# Substitutions in a minibinder against a Chryseobacterium DUF1896 protein

The starting design was a helical minibinder of 69 residues, with its first two helices set against a mostly helical patch of the target, a DUF1896 domain-containing protein from Chryseobacterium. All structures and binding effects reported here were predicted; none were measured.

Target: MNKQKPDLSYFALRLKEFLSVSFPEKADDFKFITMRSKLAESAYENAFKEGHSISYCTEVSESILFEELIFSKYDLLFKVICNEFSLVIDDEDIRPLALQMLSECESVFSGYDFNENFEDSSDYDVLYTELTGSIQIWIEDHGLQ

Starting design: MSEEEKRKIVEEAMEQAEEVFEAFADEDPEFVQEFLEDLFRSYVEKHGIEDKYEELVEMLKELKERLGQ

Predicted complex (target, then binder):
Amino acid sequence: MNKQKPDLSYFALRLKEFLSVSFPEKADDFKFITMRSKLAESAYENAFKEGHSISYCTEVSESILFEELIFSKYDLLFKVICNEFSLVIDDEDIRPLALQMLSECESVFSGYDFNENFEDSSDYDVLYTELTGSIQIWIEDHGLQ
Amino acid sequence: MSEEEKRKIVEEAMEQAEEVFEAFADEDPEFVQEFLEDLFRSYVEKHGIEDKYEELVEMLKELKERLGQ
Repeated sequence: MNKQKPDLSYFALRLKEFLSVSFPEKADDFKFITMRSKLAESAYENAFKEGHSISYCTEVSESILFEELIFSKYDLLFKVICNEFSLVIDDEDIRPLALQMLSECESVFSGYDFNENFEDSSDYDVLYTELTGSIQIWIEDHGLQ
Repeated sequence: MSEEEKRKIVEEAMEQAEEVFEAFADEDPEFVQEFLEDLFRSYVEKHGIEDKYEELVEMLKELKERLGQ
């Protein structure tokens, strides 16, 4: 069968792949993936039926599919752990710890506005430092003796 | 983790899998099964129940057959 346009499965696989890399906390969120995939597919189909170019249809659907997935808290936590705690955390434990710290540091993250310019802002360095301190405290409270 | 805790996590995954089958009712059921198996991989890893993956896959196959009736 020749598929001329993406279908629901295309969008679902694309979103799952993206989430697995930078938003692993959402990579098993069946409802989130299903809802976004249906919205993106509907937007693509509607734009295609209205006669828009493939490039336009793709852009509209991807904007919906990846909405608000601009800044990865997981990637920042992973970076902090790699940079500051690599001597005490085995390589195989870095990803599980980064996932754990997403929930443990929720209150720290809530104090920031995550826009496309966040990584270039001074708030990035402040957050990095706060996360380092929070992770240190958590490790001390739960570390092996 | 207790077997009781693992059982609850498995049951939640299957509830969500049924919702996905309903949402993807117009899609090829074999595709939906394969997609859900991939989601289950991420799910069991996140929840620390990798030993339950094969059980989830078997439960999913049974769900697919039931919904195909």

Binder residues Gln16, Val20, Leu36, Leu39, Phe40 and Tyr43 surrounded target Phe30, while Phe24, Phe31 and Phe35 of the binder covered the area around target Leu8 and Ala12. Salt bridges joined binder Glu19, Asp38 and Lys46 to target Lys31, Lys16 and Asp28, respectively.

Each trial modified the best design so far, called the working design. Residues below belong to the binder unless marked as the target's.

## Trial 1: Glu19Leu + Glu27Asp

Glu19 paired with target Lys31, and Glu27, in the loop, lay against target Leu8 near the like charge of target Asp7. The substitutions were expected to weaken binding and were dropped. The variant could not be placed reliably, although losing the salt bridge may have contributed.

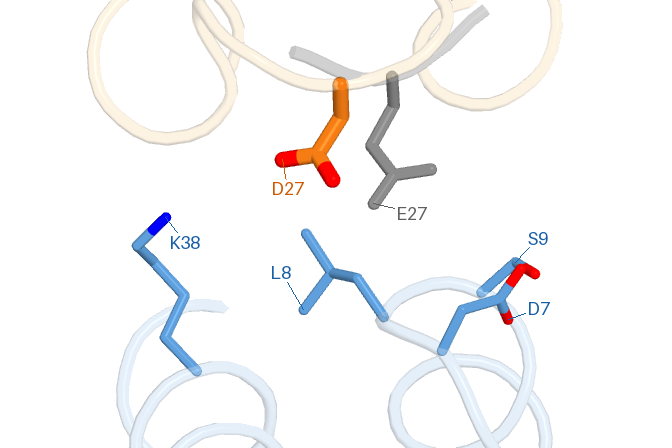
Glu27Asp near target Asp7, Leu8, Ser9 and Lys38, with the old side chain gray, the new one orange and target residues blue. In every panel, a dashed line is a polar contact in that particular model; some don't hold up in repeat predictions, and the text doesn't count them.

## Trial 2: Lys46Glu + Asp51Glu

Lys46, on helix 2, paired with target Asp28; Asp51, on helix 3, had no lasting target contact. The pair improved predicted binding and became the working design.

Glu46 formed a salt bridge with target Lys16 and a hydrogen bond with target Ser20, plausibly outweighing repulsion from target Asp28. Glu51 stayed unengaged. The binder also shifted: Gln16 gained a hydrogen bond to the backbone of target Phe30, and Glu27 left target Leu8 to pair with target Lys38.

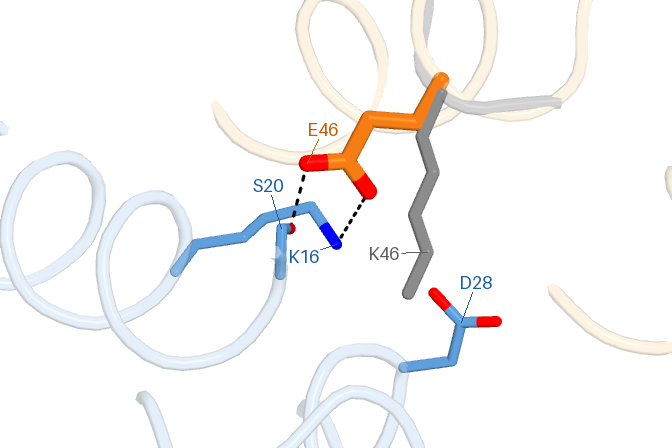
Lys46Glu with target Lys16, Ser20 and Asp28, the old binder superimposed on the new pose.

## Trial 3: Phe40Leu

Phe40, on helix 2, rested against target Phe30. Engineered into the working design, Phe40Leu greatly tightened predicted binding and was kept. Leucine touched the same ring, so the contacts alone did not explain the gain. The smaller hydrophobic side chain may have fitted this crowded spot more easily.

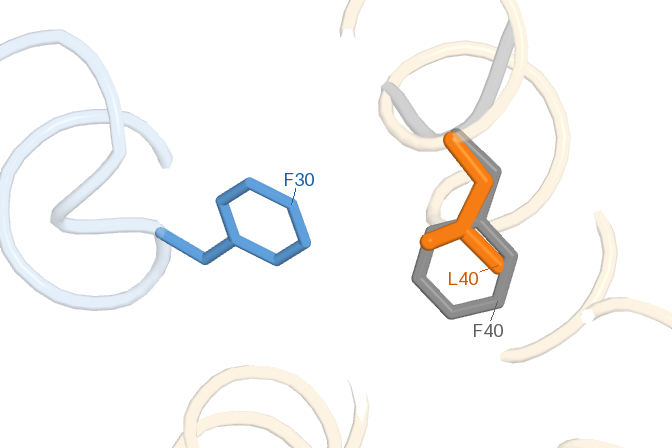
Phe40Leu beside target Phe30.

## Trial 4: Ala13Tyr + His47Lys

Ala13, on helix 1, grazed target Phe30, and His47 hydrogen-bonded to target Asp28. The pair was expected to weaken binding sharply and was discarded. No dependable pose emerged. Crowding by tyrosine and loss of the histidine's hydrogen bond were both possible causes.

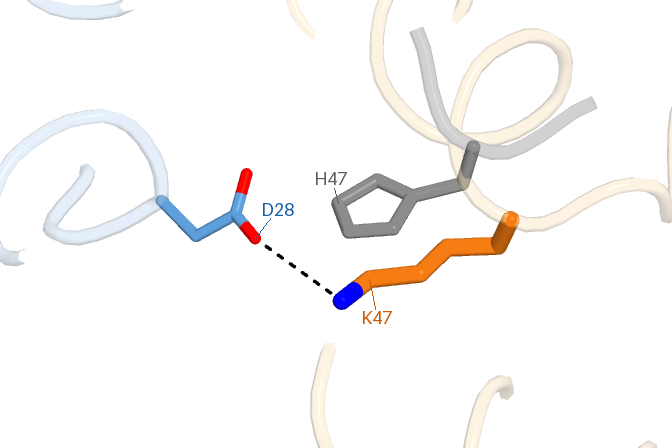
His47Lys beside target Asp28.

## Trial 5: Phe24Met + Tyr53Phe

Phe24, on helix 1, now lay against target Thr34, Met35 and Lys38, while Tyr53, on helix 3, made no stable contact. The substitutions improved computed binding and were carried forward.

Met24 retained only target Thr34, Phe53 remained off the interface, and Glu46 gained packing against target Lys16. Flexible methionine may have eased the fit, but its effect could not be separated from that of Phe53.

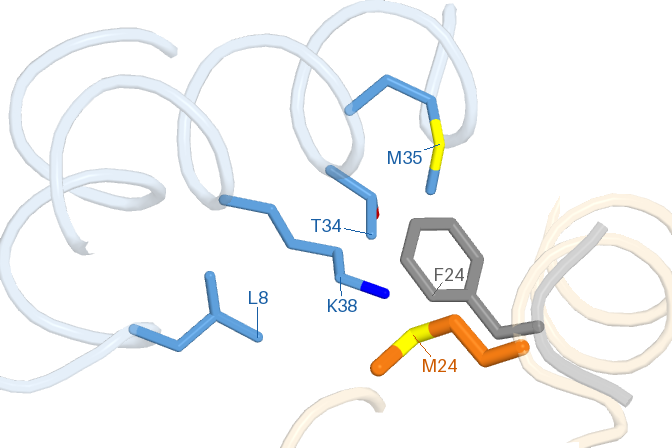
Phe24Met with target Leu8, Thr34, Met35 and Lys38.

## Trial 6: Phe31Trp + Leu36Gly

On helix 2, Phe31 touched target Leu8 and Leu36 brushed target Phe30. Built into the working design, the pair greatly loosened predicted binding and was dropped. Trp31 still reached target Leu8, but Gly36 had no steady partner. Glycine probably destabilized the helix, though the larger ring may also have cost something.

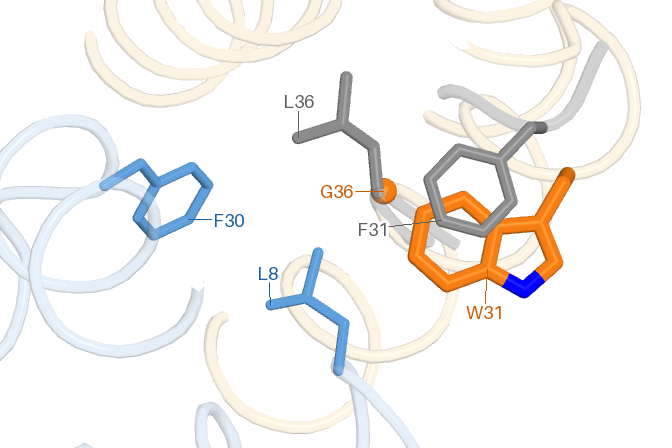
Phe31Trp + Leu36Gly with target Leu8 and Phe30.

## Trial 7: Ala23Glu + Met24Gln

Ala23 lightly touched target Lys31 and Met35, and Met24 sat against target Thr34. The pair was expected to weaken binding greatly and was set aside. Glu23 nevertheless formed a salt bridge with target Lys31, and Gln24 a hydrogen bond with target Lys38. These bonds may not have repaid the cost of stripping water from two polar groups.

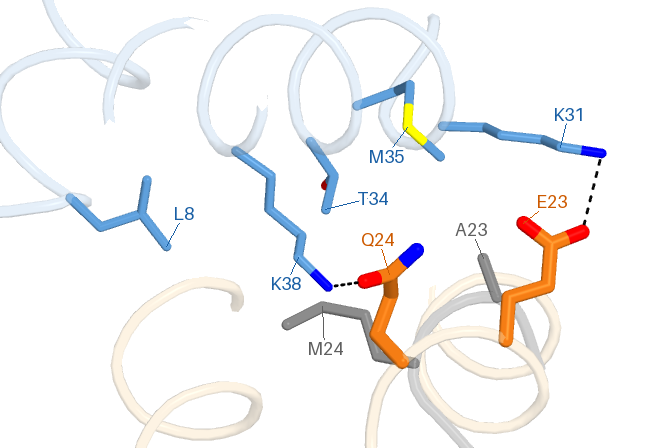
Ala23Glu + Met24Gln with target Lys31, Thr34, Met35 and Lys38.

## Trial 8: Phe35Glu

Phe35, on helix 2, spanned target Leu8, Ser9, Ala12 and Thr34. Phe35Glu severely weakened modelled binding and was rejected. Glutamate kept target Leu8 and hydrogen-bonded to the backbone of target Ser9, but no longer reached target Ala12 or Thr34. A charge was probably a poor replacement for a broad ring on this largely nonpolar surface.

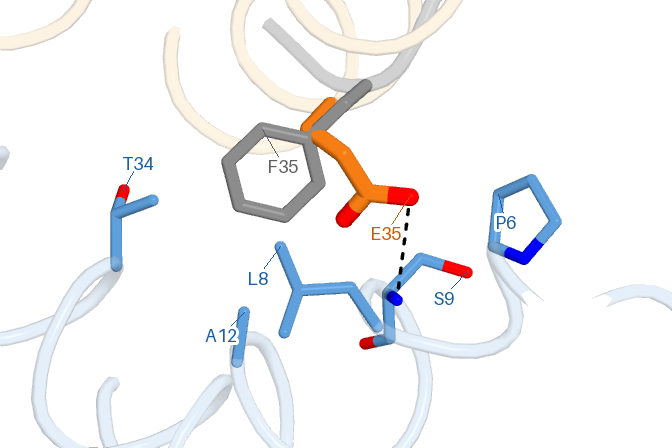
Phe35Glu with target Leu8, Ser9, Ala12 and Thr34.

## Trial 9: Leu40Asn + Ser42Pro

Leu40 contacted target Phe30, and Ser42 contacted target Lys16. Introduced into the working design, the pair loosened predicted binding greatly and was not kept. The binder's placement became uncertain. Proline likely disrupted helix 2, and asparagine would have offered the target ring a polar partner.

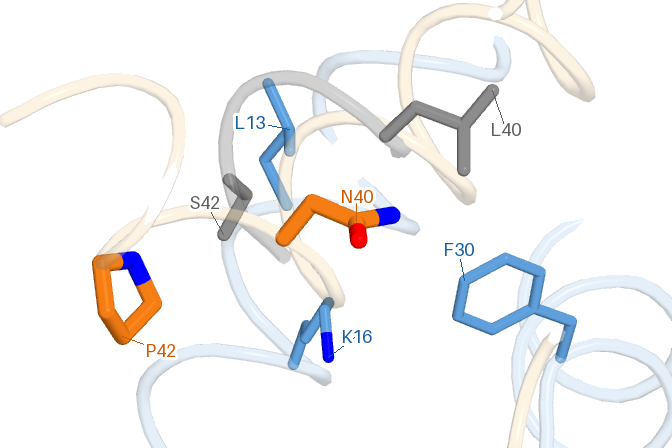
Leu40Asn + Ser42Pro superimposed on the earlier pose, with target Leu13, Lys16 and Phe30.

## Trial 10: Glu19Leu + Glu27Leu

By now Glu19 only skimmed target Lys31, while Glu27 paired with target Lys38. The substitutions were expected to weaken binding and were dropped. Leu19 settled against target Lys31, but Leu27 found no steady partner. The added packing may not have compensated for the lost salt bridge.

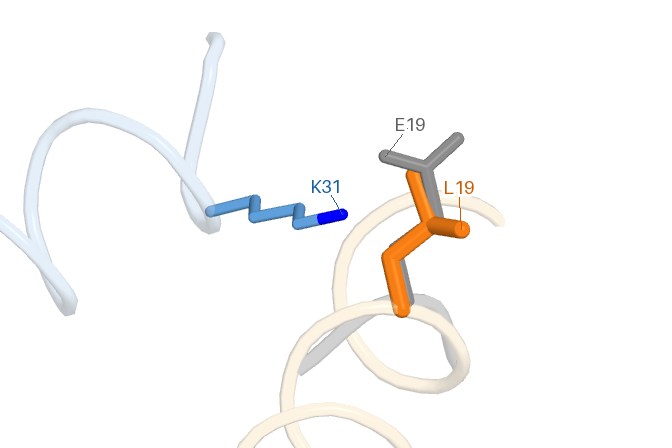
Glu19Leu beside target Lys31.

## Trial 11: Ala23Met + Glu46Arg

Ala23 just reached target Lys31 and Met35; Glu46 bonded to target Lys16 and Ser20. The pair weakened predicted binding and was discarded.

Met23 spread over target Lys31, Thr34 and Met35, while Arg46 turned to target Ala27 and Asp28. The salt bridges from position 46 to target Lys16 and from Glu27 to target Lys38 both disappeared, possibly outweighing the new contacts.

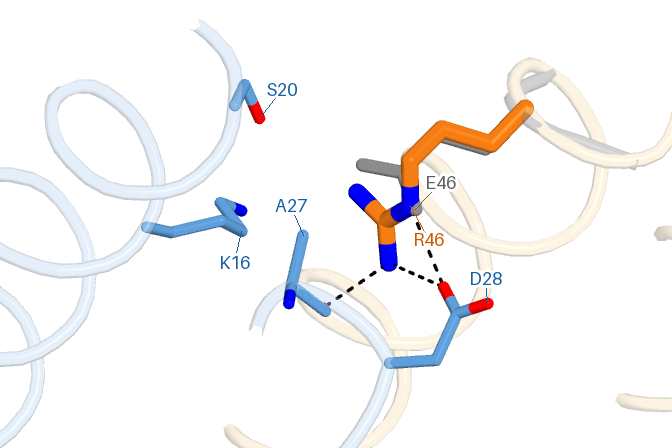
Glu46Arg with target Lys16, Ser20, Ala27 and Asp28, the old binder superimposed on the new pose.

## Trial 12: Tyr43Phe + Glu46Arg

Tyr43 lay against target Asp28 and Phe30, one turn from Glu46 and its salt bridge to target Lys16. Engineered into the working design, the pair greatly loosened computed binding and was rejected.

Phe43 kept both contacts, and Arg46 again exchanged target Lys16 for target Asp28. This suggested that position 46 suited an acid, although the missing tyrosine hydroxyl could also have mattered.

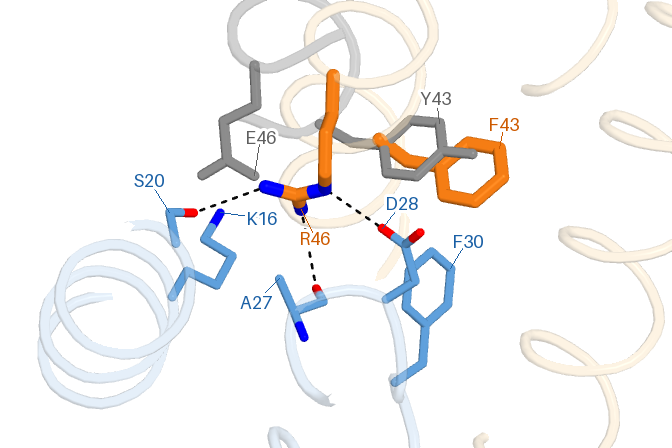
Tyr43Phe + Glu46Arg with target Lys16, Ser20, Ala27, Asp28 and Phe30.

## Trial 13: Asp38Trp + Tyr43Phe

Asp38 hydrogen-bonded to target Ser9, and Tyr43 touched target Asp28 and Phe30. The pair was expected to weaken binding sharply and was dropped. Trp38 gave up the hydrogen bond to lie on target Ala12 and Leu13, while Phe43 kept its neighbors. The lost bond, the added bulk or the missing hydroxyl could each have been responsible.

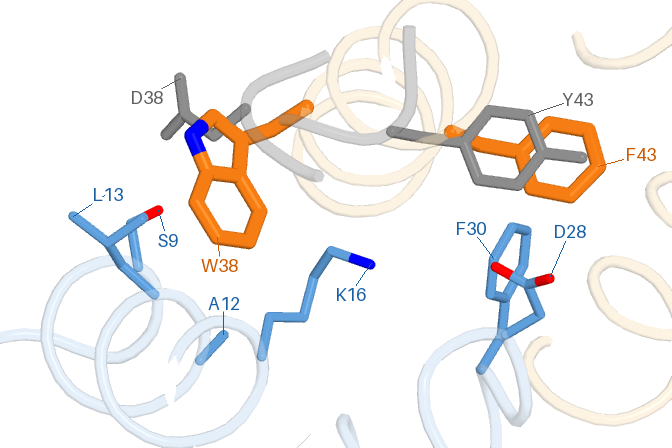
Asp38Trp + Tyr43Phe with target Ser9, Ala12, Leu13, Asp28 and Phe30.

## Trial 14: Ala23Val + Glu46Asp

Ala23 sat at the fringe of target Lys31 and Met35, and Glu46 engaged target Lys16 and Ser20. The pair had essentially no effect on predicted binding, so the working design stood. Val23 met both its neighbors more fully, and Asp46 retained the salt bridge and hydrogen bond. Charge appeared to matter more than length at position 46.

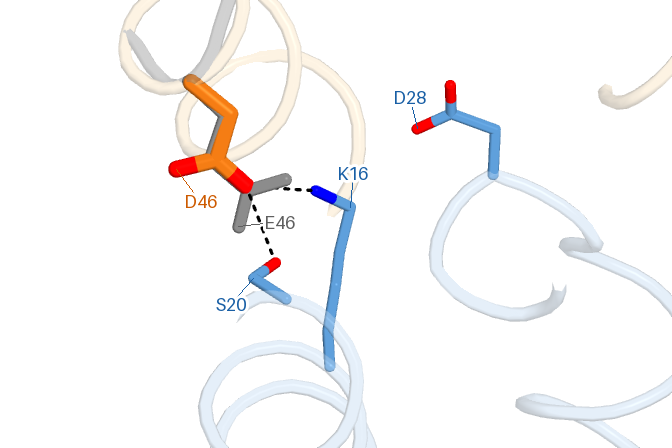
Glu46Asp with target Lys16, Ser20 and Asp28.

## Trial 15: Leu40Trp

Leu40 rested on target Phe30. Placed in the working design, Leu40Trp greatly loosened predicted binding and was discarded. Tryptophan still touched the ring, but Gln16, Val20 and Glu27 lost their contacts with target Asp28, Thr34 and Lys38, respectively. Its bulk probably disturbed the binder's seating, consistent with the earlier advantage of leucine over phenylalanine.

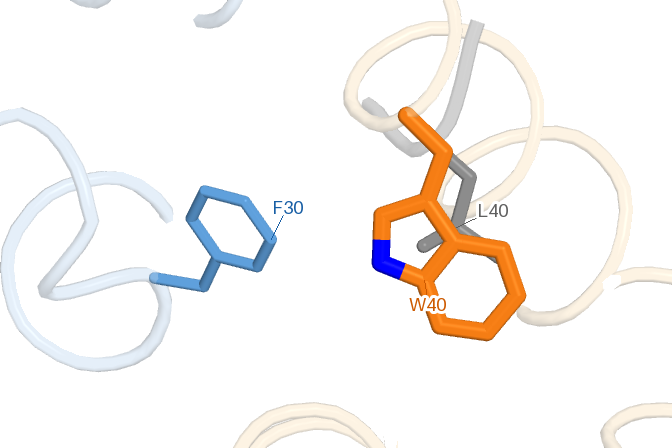
Leu40Trp beside target Phe30.

## Trial 16: Glu19Asp + Leu39Trp

Glu19 made glancing contact with target Lys31, and Leu39 leaned on target Phe30. The pair was expected to weaken binding greatly and was not kept. No trustworthy pose was obtained. Tryptophan may have overfilled the space beside the target ring, though Asp19 could also have contributed.

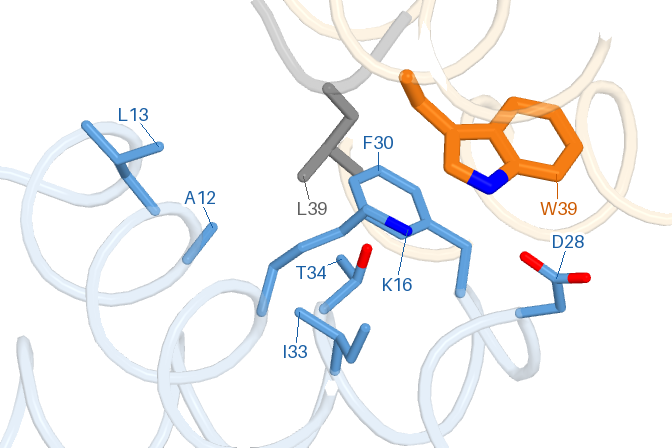
Leu39Trp with target Ala12, Lys16, Phe30 and Ile33.

## Trial 17: Phe31Tyr

Phe31 lay against target Leu8. Phe31Tyr had no appreciable effect on modelled binding and was not adopted. Tyrosine made the same contact, suggesting that the ring did the work and the hydroxyl added little.

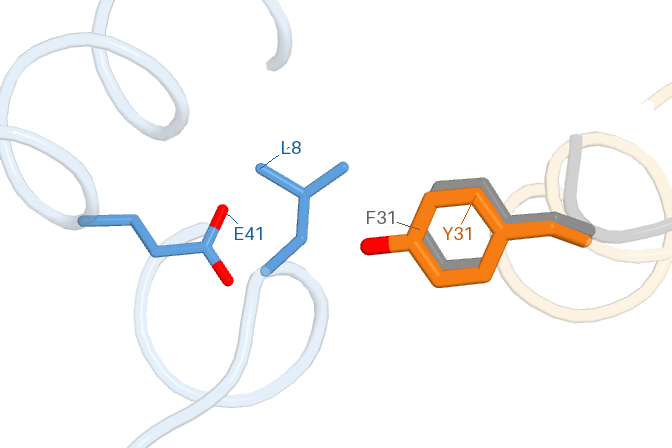
Phe31Tyr with target Leu8 and Glu41.

## Trial 18: Ala23Trp

Ala23 only brushed target Lys31 and Met35. Engineered into the working design, Ala23Trp roughly preserved predicted binding, and alanine was retained. Tryptophan stretched across target Lys31, Thr34, Met35 and Lys38. There was evidently room for it, but covering these mostly flexible side chains seemed to bring no net benefit.

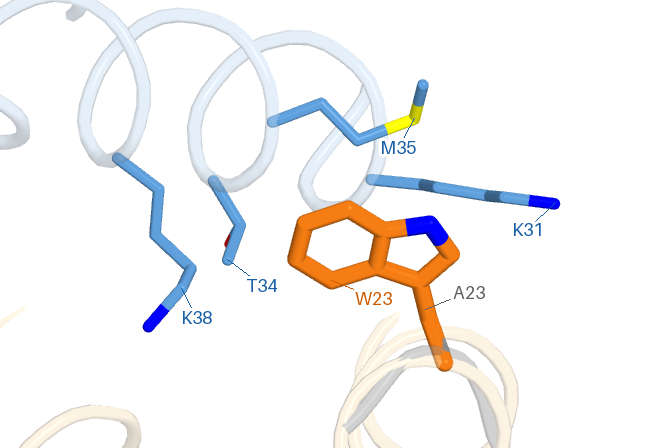
Ala23Trp with target Lys31, Thr34, Met35 and Lys38.

## Trial 19: Val20Pro + Ala23Val

Val20 contacted target Phe30 and Thr34, and Ala23 grazed target Lys31 and Met35. The pair was expected to weaken binding severely and was rejected. The binder could not be positioned with confidence. Proline within helix 1 was the likelier cause, since Val23 had been tolerated in trial 14.

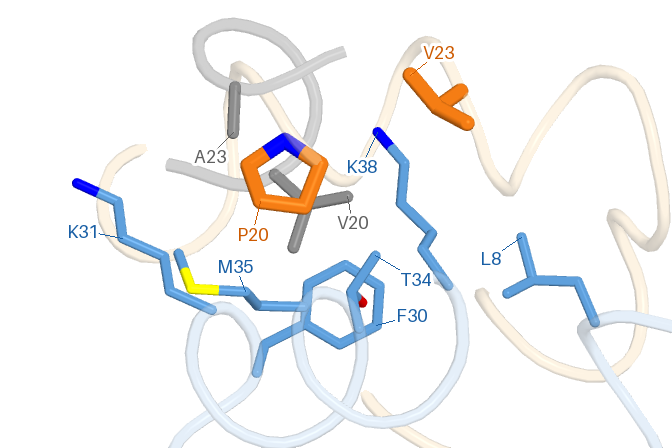
Val20Pro + Ala23Val with target Phe30, Lys31, Thr34 and Met35.

## The final design

The best design was the one from trial 5, carrying Phe24Met + Phe40Leu + Lys46Glu + Asp51Glu + Tyr53Phe. It was predicted to bind far better than the start, and its interface was modelled with confidence.

Final design: MSEEEKRKIVEEAMEQAEEVFEAMADEDPEFVQEFLEDLLRSYVEEHGIEEKFEELVEMLKELKERLGQ

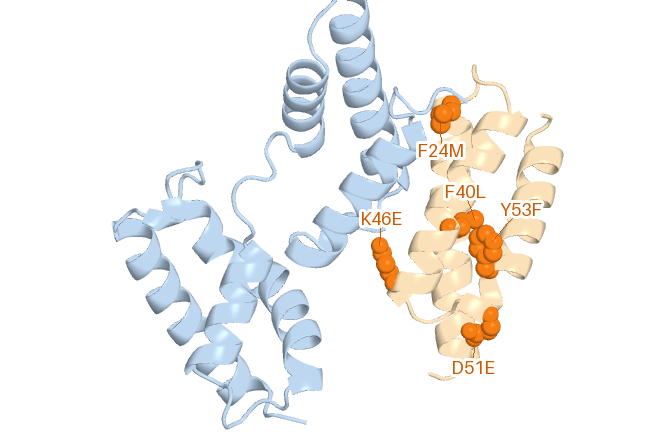
The final complex, with the target pale blue, the binder pale orange and side chains that differ from the start as orange spheres.

## What this target wants from a binder

The predictions favored a close, uncrowded fit around target Phe30, supplied by Gln16, Val20, Leu39, Leu40 and Tyr43. Single substitutions gave the clearest lessons: leucine suited position 40 far better than phenylalanine or tryptophan, and phenylalanine suited position 35, over target Leu8 and Ala12, far better than glutamate. Position 31 accepted phenylalanine or tyrosine, and position 23 accepted bulk without benefit.

Paired substitutions pointed less firmly to methionine at 24, an acid at 46 facing target Lys16 and Ser20, and glutamate at 27 facing target Lys38. They also supported keeping Asp38, Tyr43 and His47.

The predictions argued against proline or glycine in the contacting helices, larger rings crowding target Phe30, polar replacements for hydrophobic contacts, and a positive charge at 46. Additional contacts alone were no guarantee of better predicted binding.